The target is Actin-related protein 2/3 complex subunit 3.

Target sequence: MPAYHSAFNSLQVKKIGSMAILPVKTKKGMAALKEDGDDIIDEALALFRANVFFRNFEIQGDADRVLIYLILFISECLNKINKNTSYNDGQKILGALGLENNFVVPGDAGFPLAALYSTPANRNEADTLRQYIGQLRQELVNRLIPILYPTQSMPSKWWMSFQKRKFMNKSF

Starting minibinder sequence: ENLISLEEAKELLKEGLEDLVKEEESGKEIEKDALLAFLDIAYAVYEMIKEQGEDPGFLKELFKNSKISEKSYERMKELLKERRQ

The predicted pose of the binder on its target:
Amino acid sequence: MPAYHSAFNSLQVKKIGSMAILPVKTKKGMAALKEDGDDIIDEALALFRANVFFRNFEIQGDADRVLIYLILFISECLNKINKNTSYNDGQKILGALGLENNFVVPGDAGFPLAALYSTPANRNEADTLRQYIGQLRQELVNRLIPILYPTQSMPSKWWMSFQKRKFMNKSF
Amino acid sequence: ENLISLEEAKELLKEGLEDLVKEEESGKEIEKDALLAFLDIAYAVYEMIKEQGEDPGFLKELFKNSKISEKSYERMKELLKERRQ
Repeated sequence: MPAYHSAFNSLQVKKIGSMAILPVKTKKGMAALKEDGDDIIDEALALFRANVFFRNFEIQGDADRVLIYLILFISECLNKINKNTSYNDGQKILGALGLENNFVVPGDAGFPLAALYSTPANRNEADTLRQYIGQLRQELVNRLIPILYPTQSMPSKWWMSFQKRKFMNKSF
Repeated sequence: ENLISLEEAKELLKEGLEDLVKEEESGKEIEKDALLAFLDIAYAVYEMIKEQGEDPGFLKELFKNSKISEKSYERMKELLKERRQ
């Protein structure tokens, strides 16, 4: 069984495609500002290593769907680098991944674990969800890079050891 | 099915423990993130043992034979308390 569920499942927020539109600590996108404490991105980074080896996700709320998405995205980030990827190359590779605009979202063909998510109700909601996910991707990469490269040299083995998860050979 | 086998997870845990011991032997304080990563692997091993109905003897023997310091063991216990709530 997966170890943890999102602490934000009880938060009453707008949802699109059954994903909660949760506040984020950085005001650089469409999400509401979270002034204090951890946000969903911090939660995903903290819970990633305990959950990445398991394949069964139980959904207890709409924030779990955001958490699952972010856990899979962290796995994609790790799969773009290896133990020999320098800090400079890692910044370029992961920075490009975080800034990519052509990722799939719930409702798109090829979205992983599509059965856990709903299709956005209309084009406006799909556009909003894409903006939200884009914000999450960029913020996650910005926070992940210093965690992966604490000495600005080679990536931490305490993260690269968790690199083994591949999801159906698909990118996000 | 799980992404890695129990045997693979056990090997990761052994390797992680050896690395923690080496960091202590070098005279450096073990990084918090290293302890957290180790505890995450330990949790995964524990859950896989339960799923398969095995005796948790592997975990007991691993810690019993460990050369990890009492200080680091207490740090791990405090981190586990923080994670539970």

All structures and effects on binding described here are computed predictions, not measurements.

## Variant 1: A37S

Carrying A37S, the complex is predicted to be less stable than the starting design, our first baseline. Ala37, in binder helix 2, rests against target Arg49 and Trp158. Serine keeps Trp158 and hydrogen-bonds to its backbone, but loses Arg49. Although binder Ile41 and Tyr43 gain contacts, Asn2 and Leu3 release target Phe54 and Phe53, a loss that may outweigh the gains.

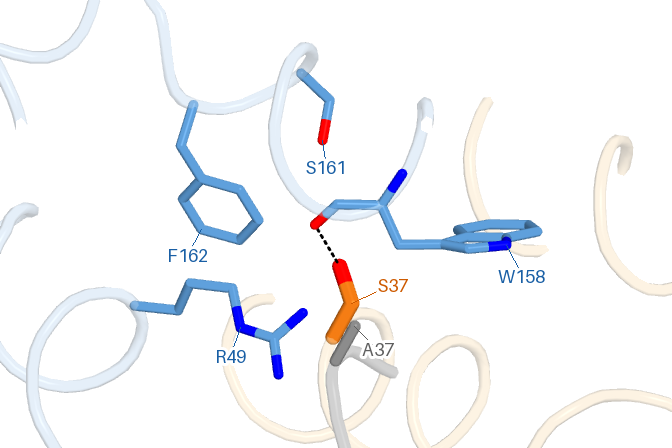
A37S beside target Arg49 and Trp158, with the old side chain gray, the new one orange and target residues blue. The close-ups each come from a single predicted structure, whose polar contacts are dashed; the discussion ignores those that don't recur across predictions.

## Variant 2: N2Y

The predicted outcome of N2Y is a loss of target engagement. In the binder's N-terminal loop, tyrosine touches target Phe54 just as asparagine does. Binder Glu1 and Ala37 gain contacts, but Ala44 and Met48 both lose Phe54. The larger ring may disturb how that phenylalanine meets helix 2.

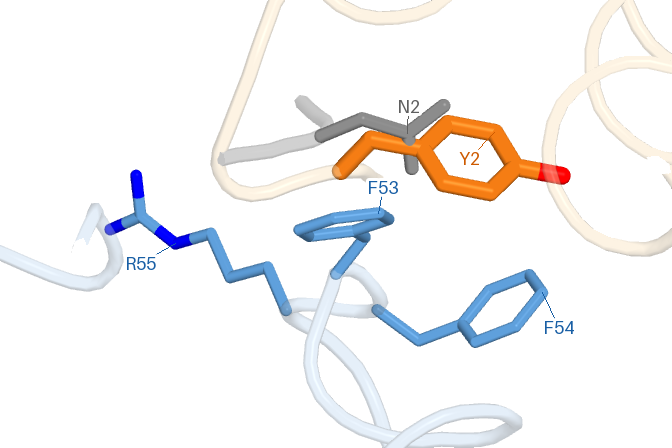
N2Y with target Phe53, Phe54 and Arg55.

## Variant 3: A34I

With A34I, the binder's predicted hold loosens sharply. Ala34 in helix 2 lies against target Trp158, while the isoleucine variant cannot be placed reliably on the target, so its contacts are unknown. Plausibly, a methyl group fits beside the indole ring where a larger, branched side chain does not.

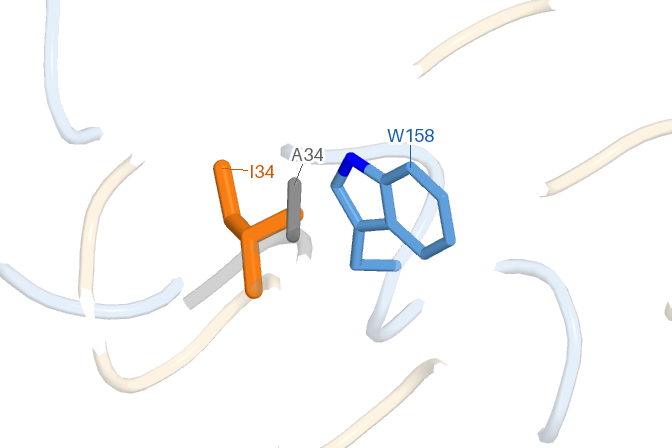
A34I next to target Trp158.

## Variant 4: L3I

Carrying L3I, the modelled complex appears more stable than the baseline. This binder loop residue keeps its backbone hydrogen bond and its packing with target Phe53, and trades target Arg165 for Arg55 and Phe167. Leucine and isoleucine are isomers, so the benefit probably comes from shape: branching nearer the backbone seems to suit this surface. L3I joins the baseline.

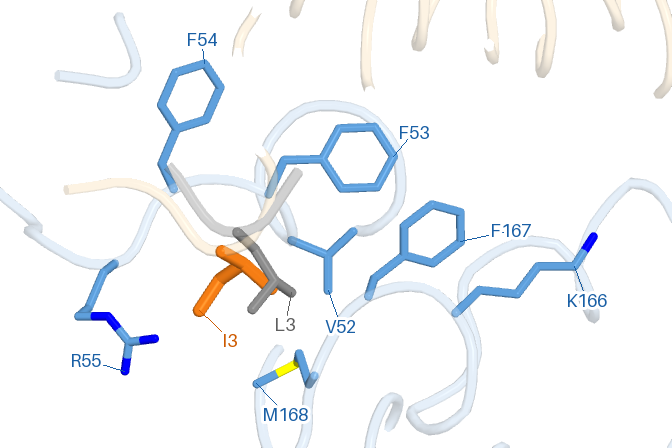
L3I among target Phe53, Arg55 and Phe167.

## Variant 5: N2Y+A37K

For N2Y+A37K, the computed outcome is a large loss of engagement. In the baseline, binder Asn2 touches target Phe54, and binder Ala37 touches target Arg49 and Trp158. The variant yields no dependable arrangement to compare. A long, positive lysine beside Arg49 could cause both crowding and repulsion, but N2Y is already unfavorable alone, so the blame cannot be assigned.

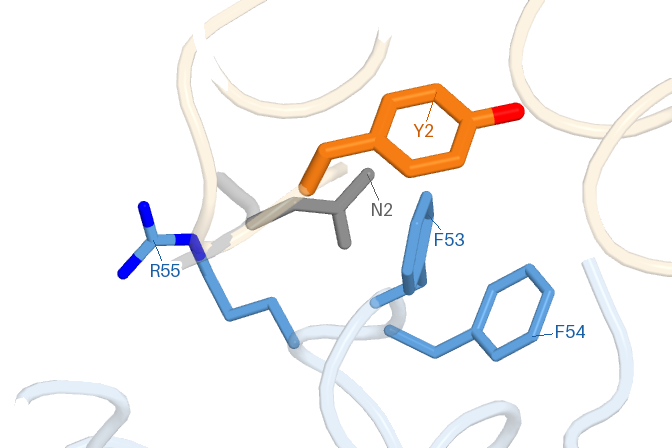
The N2Y replacement near target Phe53, Phe54 and Arg55.

## Variant 6: E1I+A34I+I41V

With E1I+A34I+I41V, the binder's grip is expected to weaken greatly. Beforehand, binder Glu1 grazes target Arg55, while Ala34 and Ile41 meet target Trp158 and Phe162. Afterward, the binder's position is uncertain. A34I has a similar effect by itself and could suffice as the cause, so we learn little about the other two replacements.

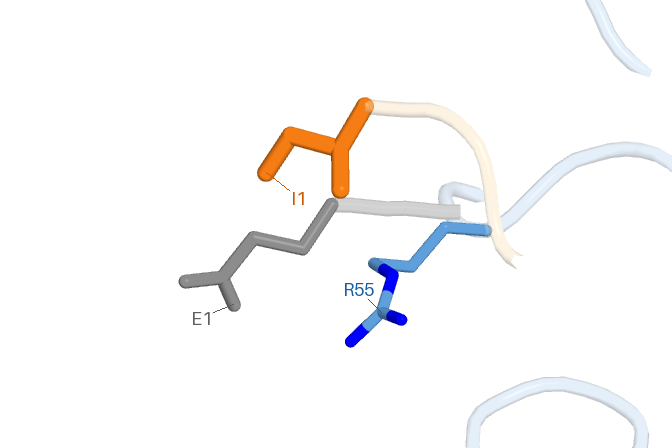
The E1I replacement beside target Arg55.

## Variant 7: I41F

The complex carrying I41F is computed to be less stable than the baseline. Ile41 in binder helix 2 contacts target Phe162. Phenylalanine keeps that contact and also reaches target Phe53, but binder Leu12 loses Phe53. The ring seems to displace a neighbor, a reminder to ask what each new contact costs.

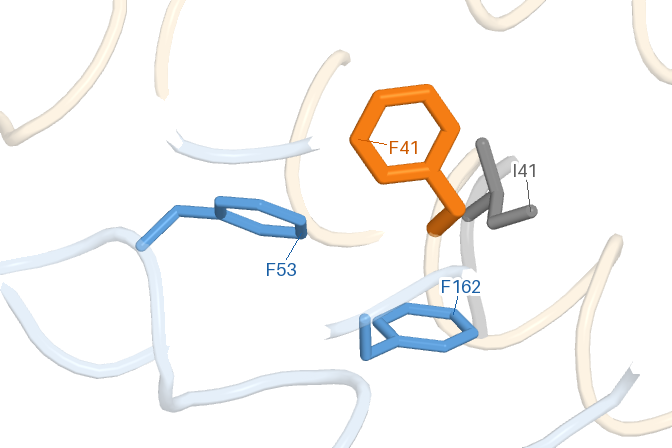
I41F with target Phe53 and Phe162.

## Variant 8: L12V+Y43F+R83M

The predicted result of L12V+Y43F+R83M is much poorer engagement. Shortening Leu12 in binder helix 1 gives up target Phe53, leaving only a glancing contact with Arg165. In helix 2, Phe43 retains target Tyr4 but loses Ala3. In helix 4, Met83 drops the arginine's marginal contact with target Ala46.

Elsewhere, binder Glu51 loses a hydrogen bond to the backbone of target Met1, while binder Ile4 and Ile41 gain contacts. As in variant 7, binder position 41 picks up Phe53 while position 12 loses it, which suggests a poor exchange, though no replacement is isolated here.

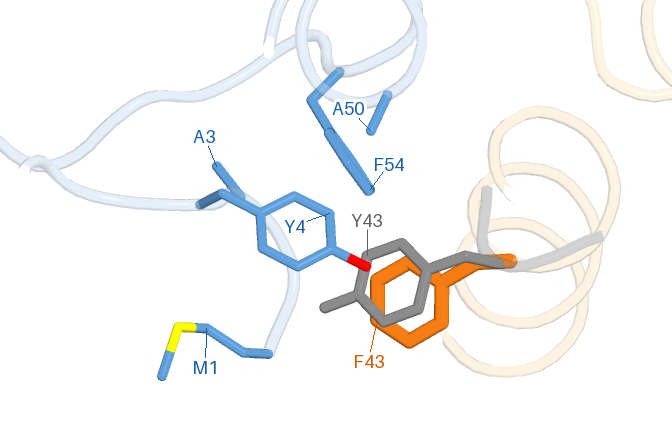
The Y43F replacement near target Met1, Ala3 and Tyr4.

## Variant 9: A37L+E47V+M48V

With A37L+E47V+M48V, the modelled hold becomes far looser. All three sites lie in binder helix 2, where Ala37 faces target Arg49 and Trp158, Glu47 meets Ala3 and Phe54, and Met48 also meets Phe54. No trustworthy bound structure emerges for the variant. Crowding at position 37 and reduced cover for Phe54 are both possible causes.

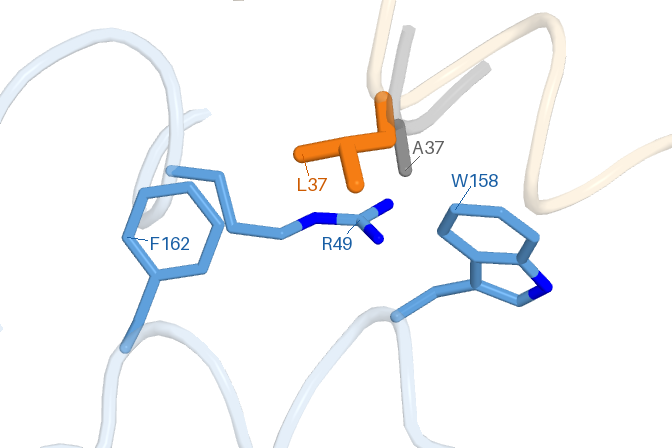
The A37L replacement with target Arg49, Trp158 and Phe162.

## Variant 10: I41S+A44T

Carrying I41S+A44T, the predicted complex appears far less stable than the baseline. Binder Ile41 and Ala44 contact target Phe162 and Phe54, respectively, and the variant's placement is too uncertain to read. Both replacements put hydroxyl groups at sites facing aromatic rings. Burying a polar group without a hydrogen-bond partner is costly, which may explain the result.

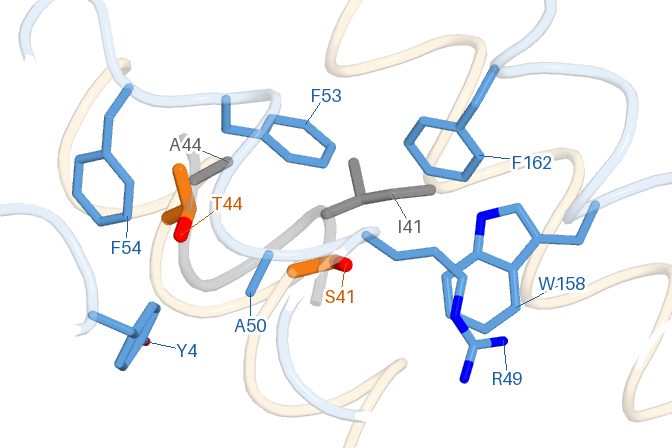
I41S+A44T among target Ala50, Phe53, Phe54 and Phe162.

## Variant 11: D19E+I41A

The computed outcome of D19E+I41A is improved engagement. In binder helix 1, the longer Glu19 preserves the aspartate's salt bridge with target Lys157 and its contact with Trp158. Binder Glu23 now forms a salt bridge with Lys157 too. Ala41, smaller than isoleucine but still nonpolar, continues to touch target Phe162. Better charge pairing, relief of crowding or both could be responsible. Both replacements join L3I in the baseline.

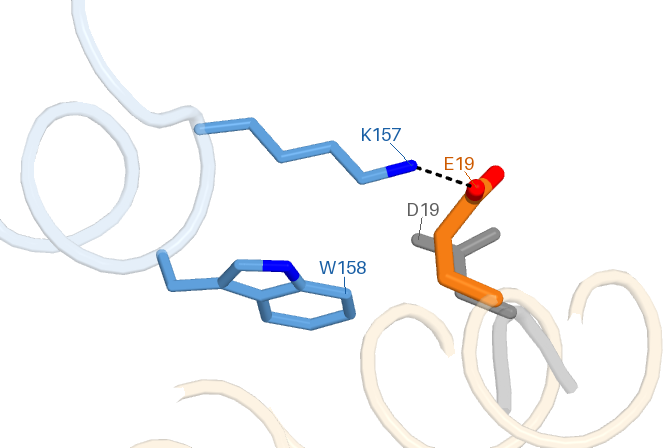
The D19E replacement beside target Lys157 and Trp158.

## Variant 12: G16M+A44V+E82K

With G16M+A44V+E82K, the predicted hold tightens. Gly16 in binder helix 1 scarcely reaches target Trp158, whereas methionine lies against both Trp158 and Phe162. Binder Val44 keeps target Phe54 and adds Ala50 and Phe53. Position 82, in helix 4, makes no consistent target contact before or after.

Filling hydrophobic space at positions 16 and 44 is the likeliest explanation, though their shares cannot be separated. Valine is about the size of threonine, so bulk at position 44 is unlikely by itself to explain variant 10. All three replacements enter the baseline.

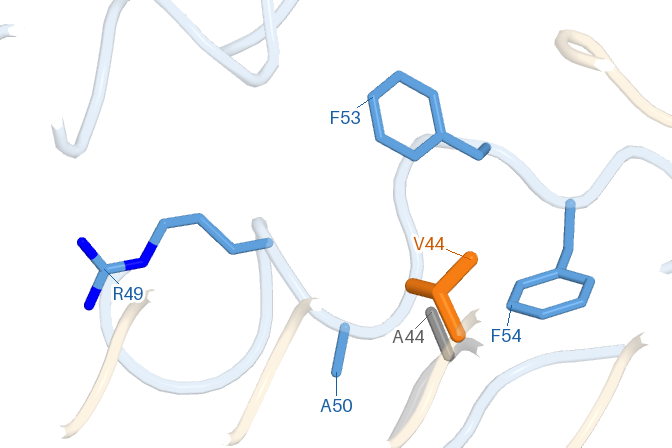
The A44V replacement with target Ala50, Phe53 and Phe54.

## Variant 13: E47V+K64E

Carrying E47V+K64E, the modelled complex appears about as stable as the baseline. Binder Val47 touches target Phe54 as glutamate does, suggesting that this contact needs no charge. Position 64 in helix 3 has no stable target partner in either form. Binder Glu51 gains a hydrogen bond to the backbone of target Met1 without evident benefit. Neither replacement is kept.

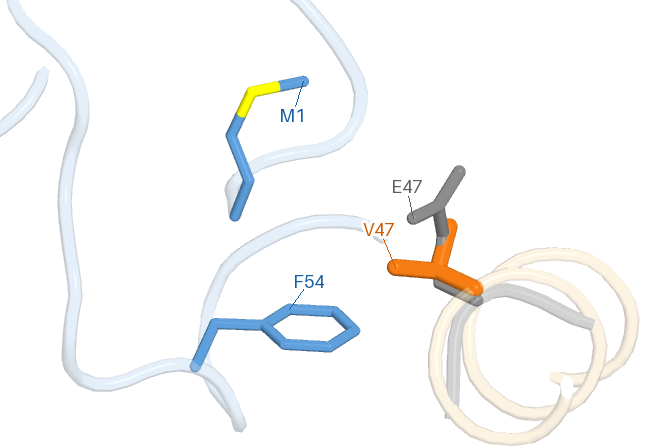
The E47V replacement near target Met1 and Phe54.

## Variant 14: I4V

I4V brings essentially no change in predicted engagement. In the binder's N-terminal loop, valine retains isoleucine's contacts with target Phe53 and Lys164, and binder Leu12 gains target Phe162. The extra carbon of isoleucine seems dispensable, but the baseline keeps Ile4.

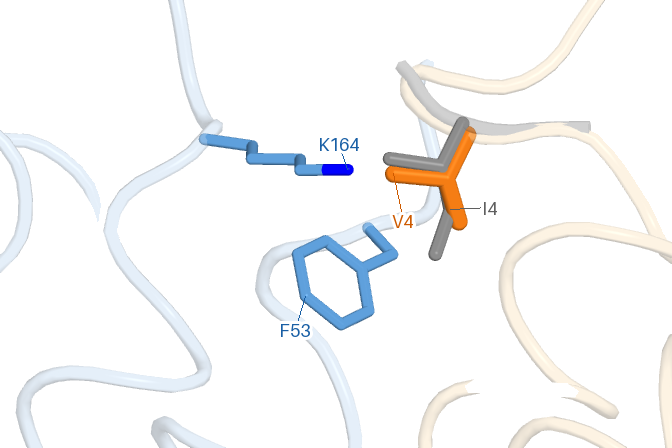
I4V beside target Phe53 and Lys164.

## Variant 15: L12M

With L12M, the expected hold is about the same. Binder Met12 maintains leucine's contact with target Phe53 and extends to Phe167. A flexible hydrophobic side chain of similar size apparently does the same job, with no clear advantage from its reach. Leu12 stays.

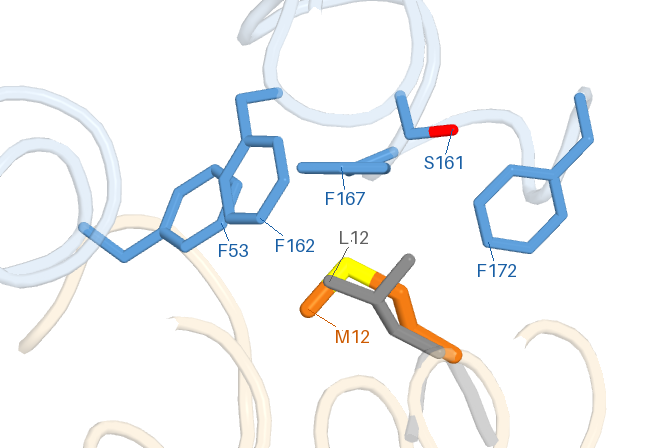
L12M among target Phe53, Phe162 and Phe167.

## Variant 16: Y43W

The complex carrying Y43W is predicted to be roughly as stable as the baseline. Binder Tyr43 now contacts target Ala50 and hydrogen-bonds to the backbone of Ala3. Tryptophan keeps only Ala50, so either the bond contributes little or the larger ring compensates. Tyr43 is retained.

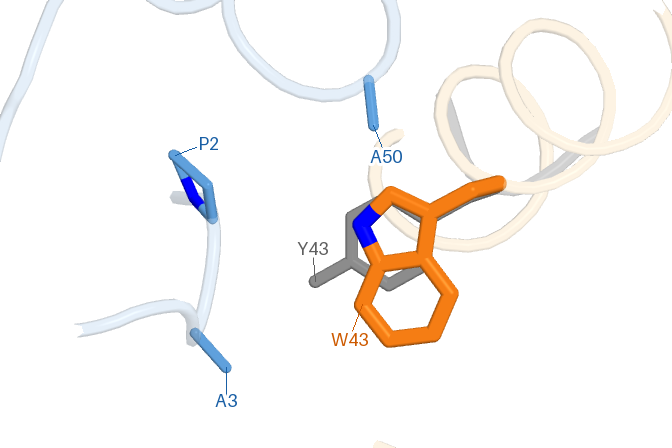
Y43W with target Pro2, Ala3 and Ala50.

## Variant 17: L12W+L20W+A41V

The computed outcome of L12W+L20W+A41V is a large loss of engagement. Binder Trp12 keeps target Phe53 and adds Ser161 and Phe162, and binder Val41 presses on Phe162, which alanine only brushes in this baseline. However, Trp20 in helix 1 loses leucine's contact with target Trp158.

The binder's N-terminal loop also suffers: Glu1 and Ile3 lose their hydrogen bonds to target Arg55 and Phe53, and Asn2 leaves Phe54. Added bulk may shift the binder in a way that new contacts from its Asn2 and Tyr43 cannot offset. These replacements are not kept.

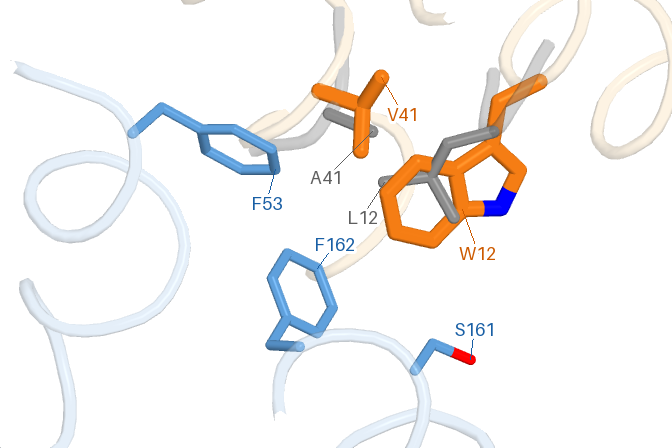
The L12W+A41V replacements near target Phe53, Ser161 and Phe162.

## The resulting design

The best design overall is variant 12, which carries L3I+G16M+D19E+I41A+A44V+E82K and is predicted to bind far better than the start.

Final sequence: ENIISLEEAKELLKEMLEELVKEEESGKEIEKDALLAFLDAAYVVYEMIKEQGEDPGFLKELFKNSKISEKSYERMKELLKKRRQ

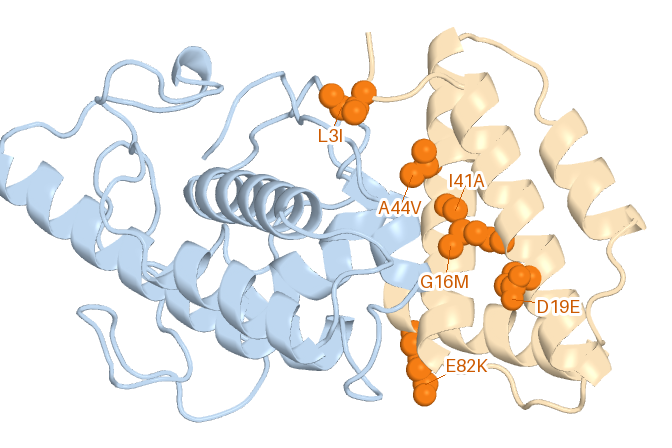
The whole final complex, with the target pale blue, the binder pale orange and side chains that differ from the start as orange spheres.

The predictions favor a binder that covers the target's aromatic residues with well-fitted nonpolar side chains. Around target Phe53 and Phe54, this means isoleucine at binder position 3 with its backbone hydrogen bond intact, isoleucine or valine at 4, leucine or methionine at 12, and Val44 supported by Met48. Around target Trp158 and Phe162, the favored design uses longer side chains from helix 1, Met16 and Leu20, and alanines from helix 2 at 34, 37 and 41. Support for Met16, Glu19, Ala41 and Val44 comes only from combined replacements.

Acidic residues complete the interface: binder Glu19 and Glu23 pair with target Lys157, and binder Asp33 and Asp40, never varied, pair with target Arg49. Binder positions 43 and 47 tolerate tryptophan and valine, respectively.

The predictions argue against enlarging Ala34 or Ala37, and against tyrosine at 2 or phenylalanine at 41. Less certainly, they disfavor hydroxyl groups at 41 and 44, shortening Leu12, and tryptophans at 12 and 20 together. Added contacts tend to be favored only when the existing ones with Phe53, Phe54 and Trp158 survive.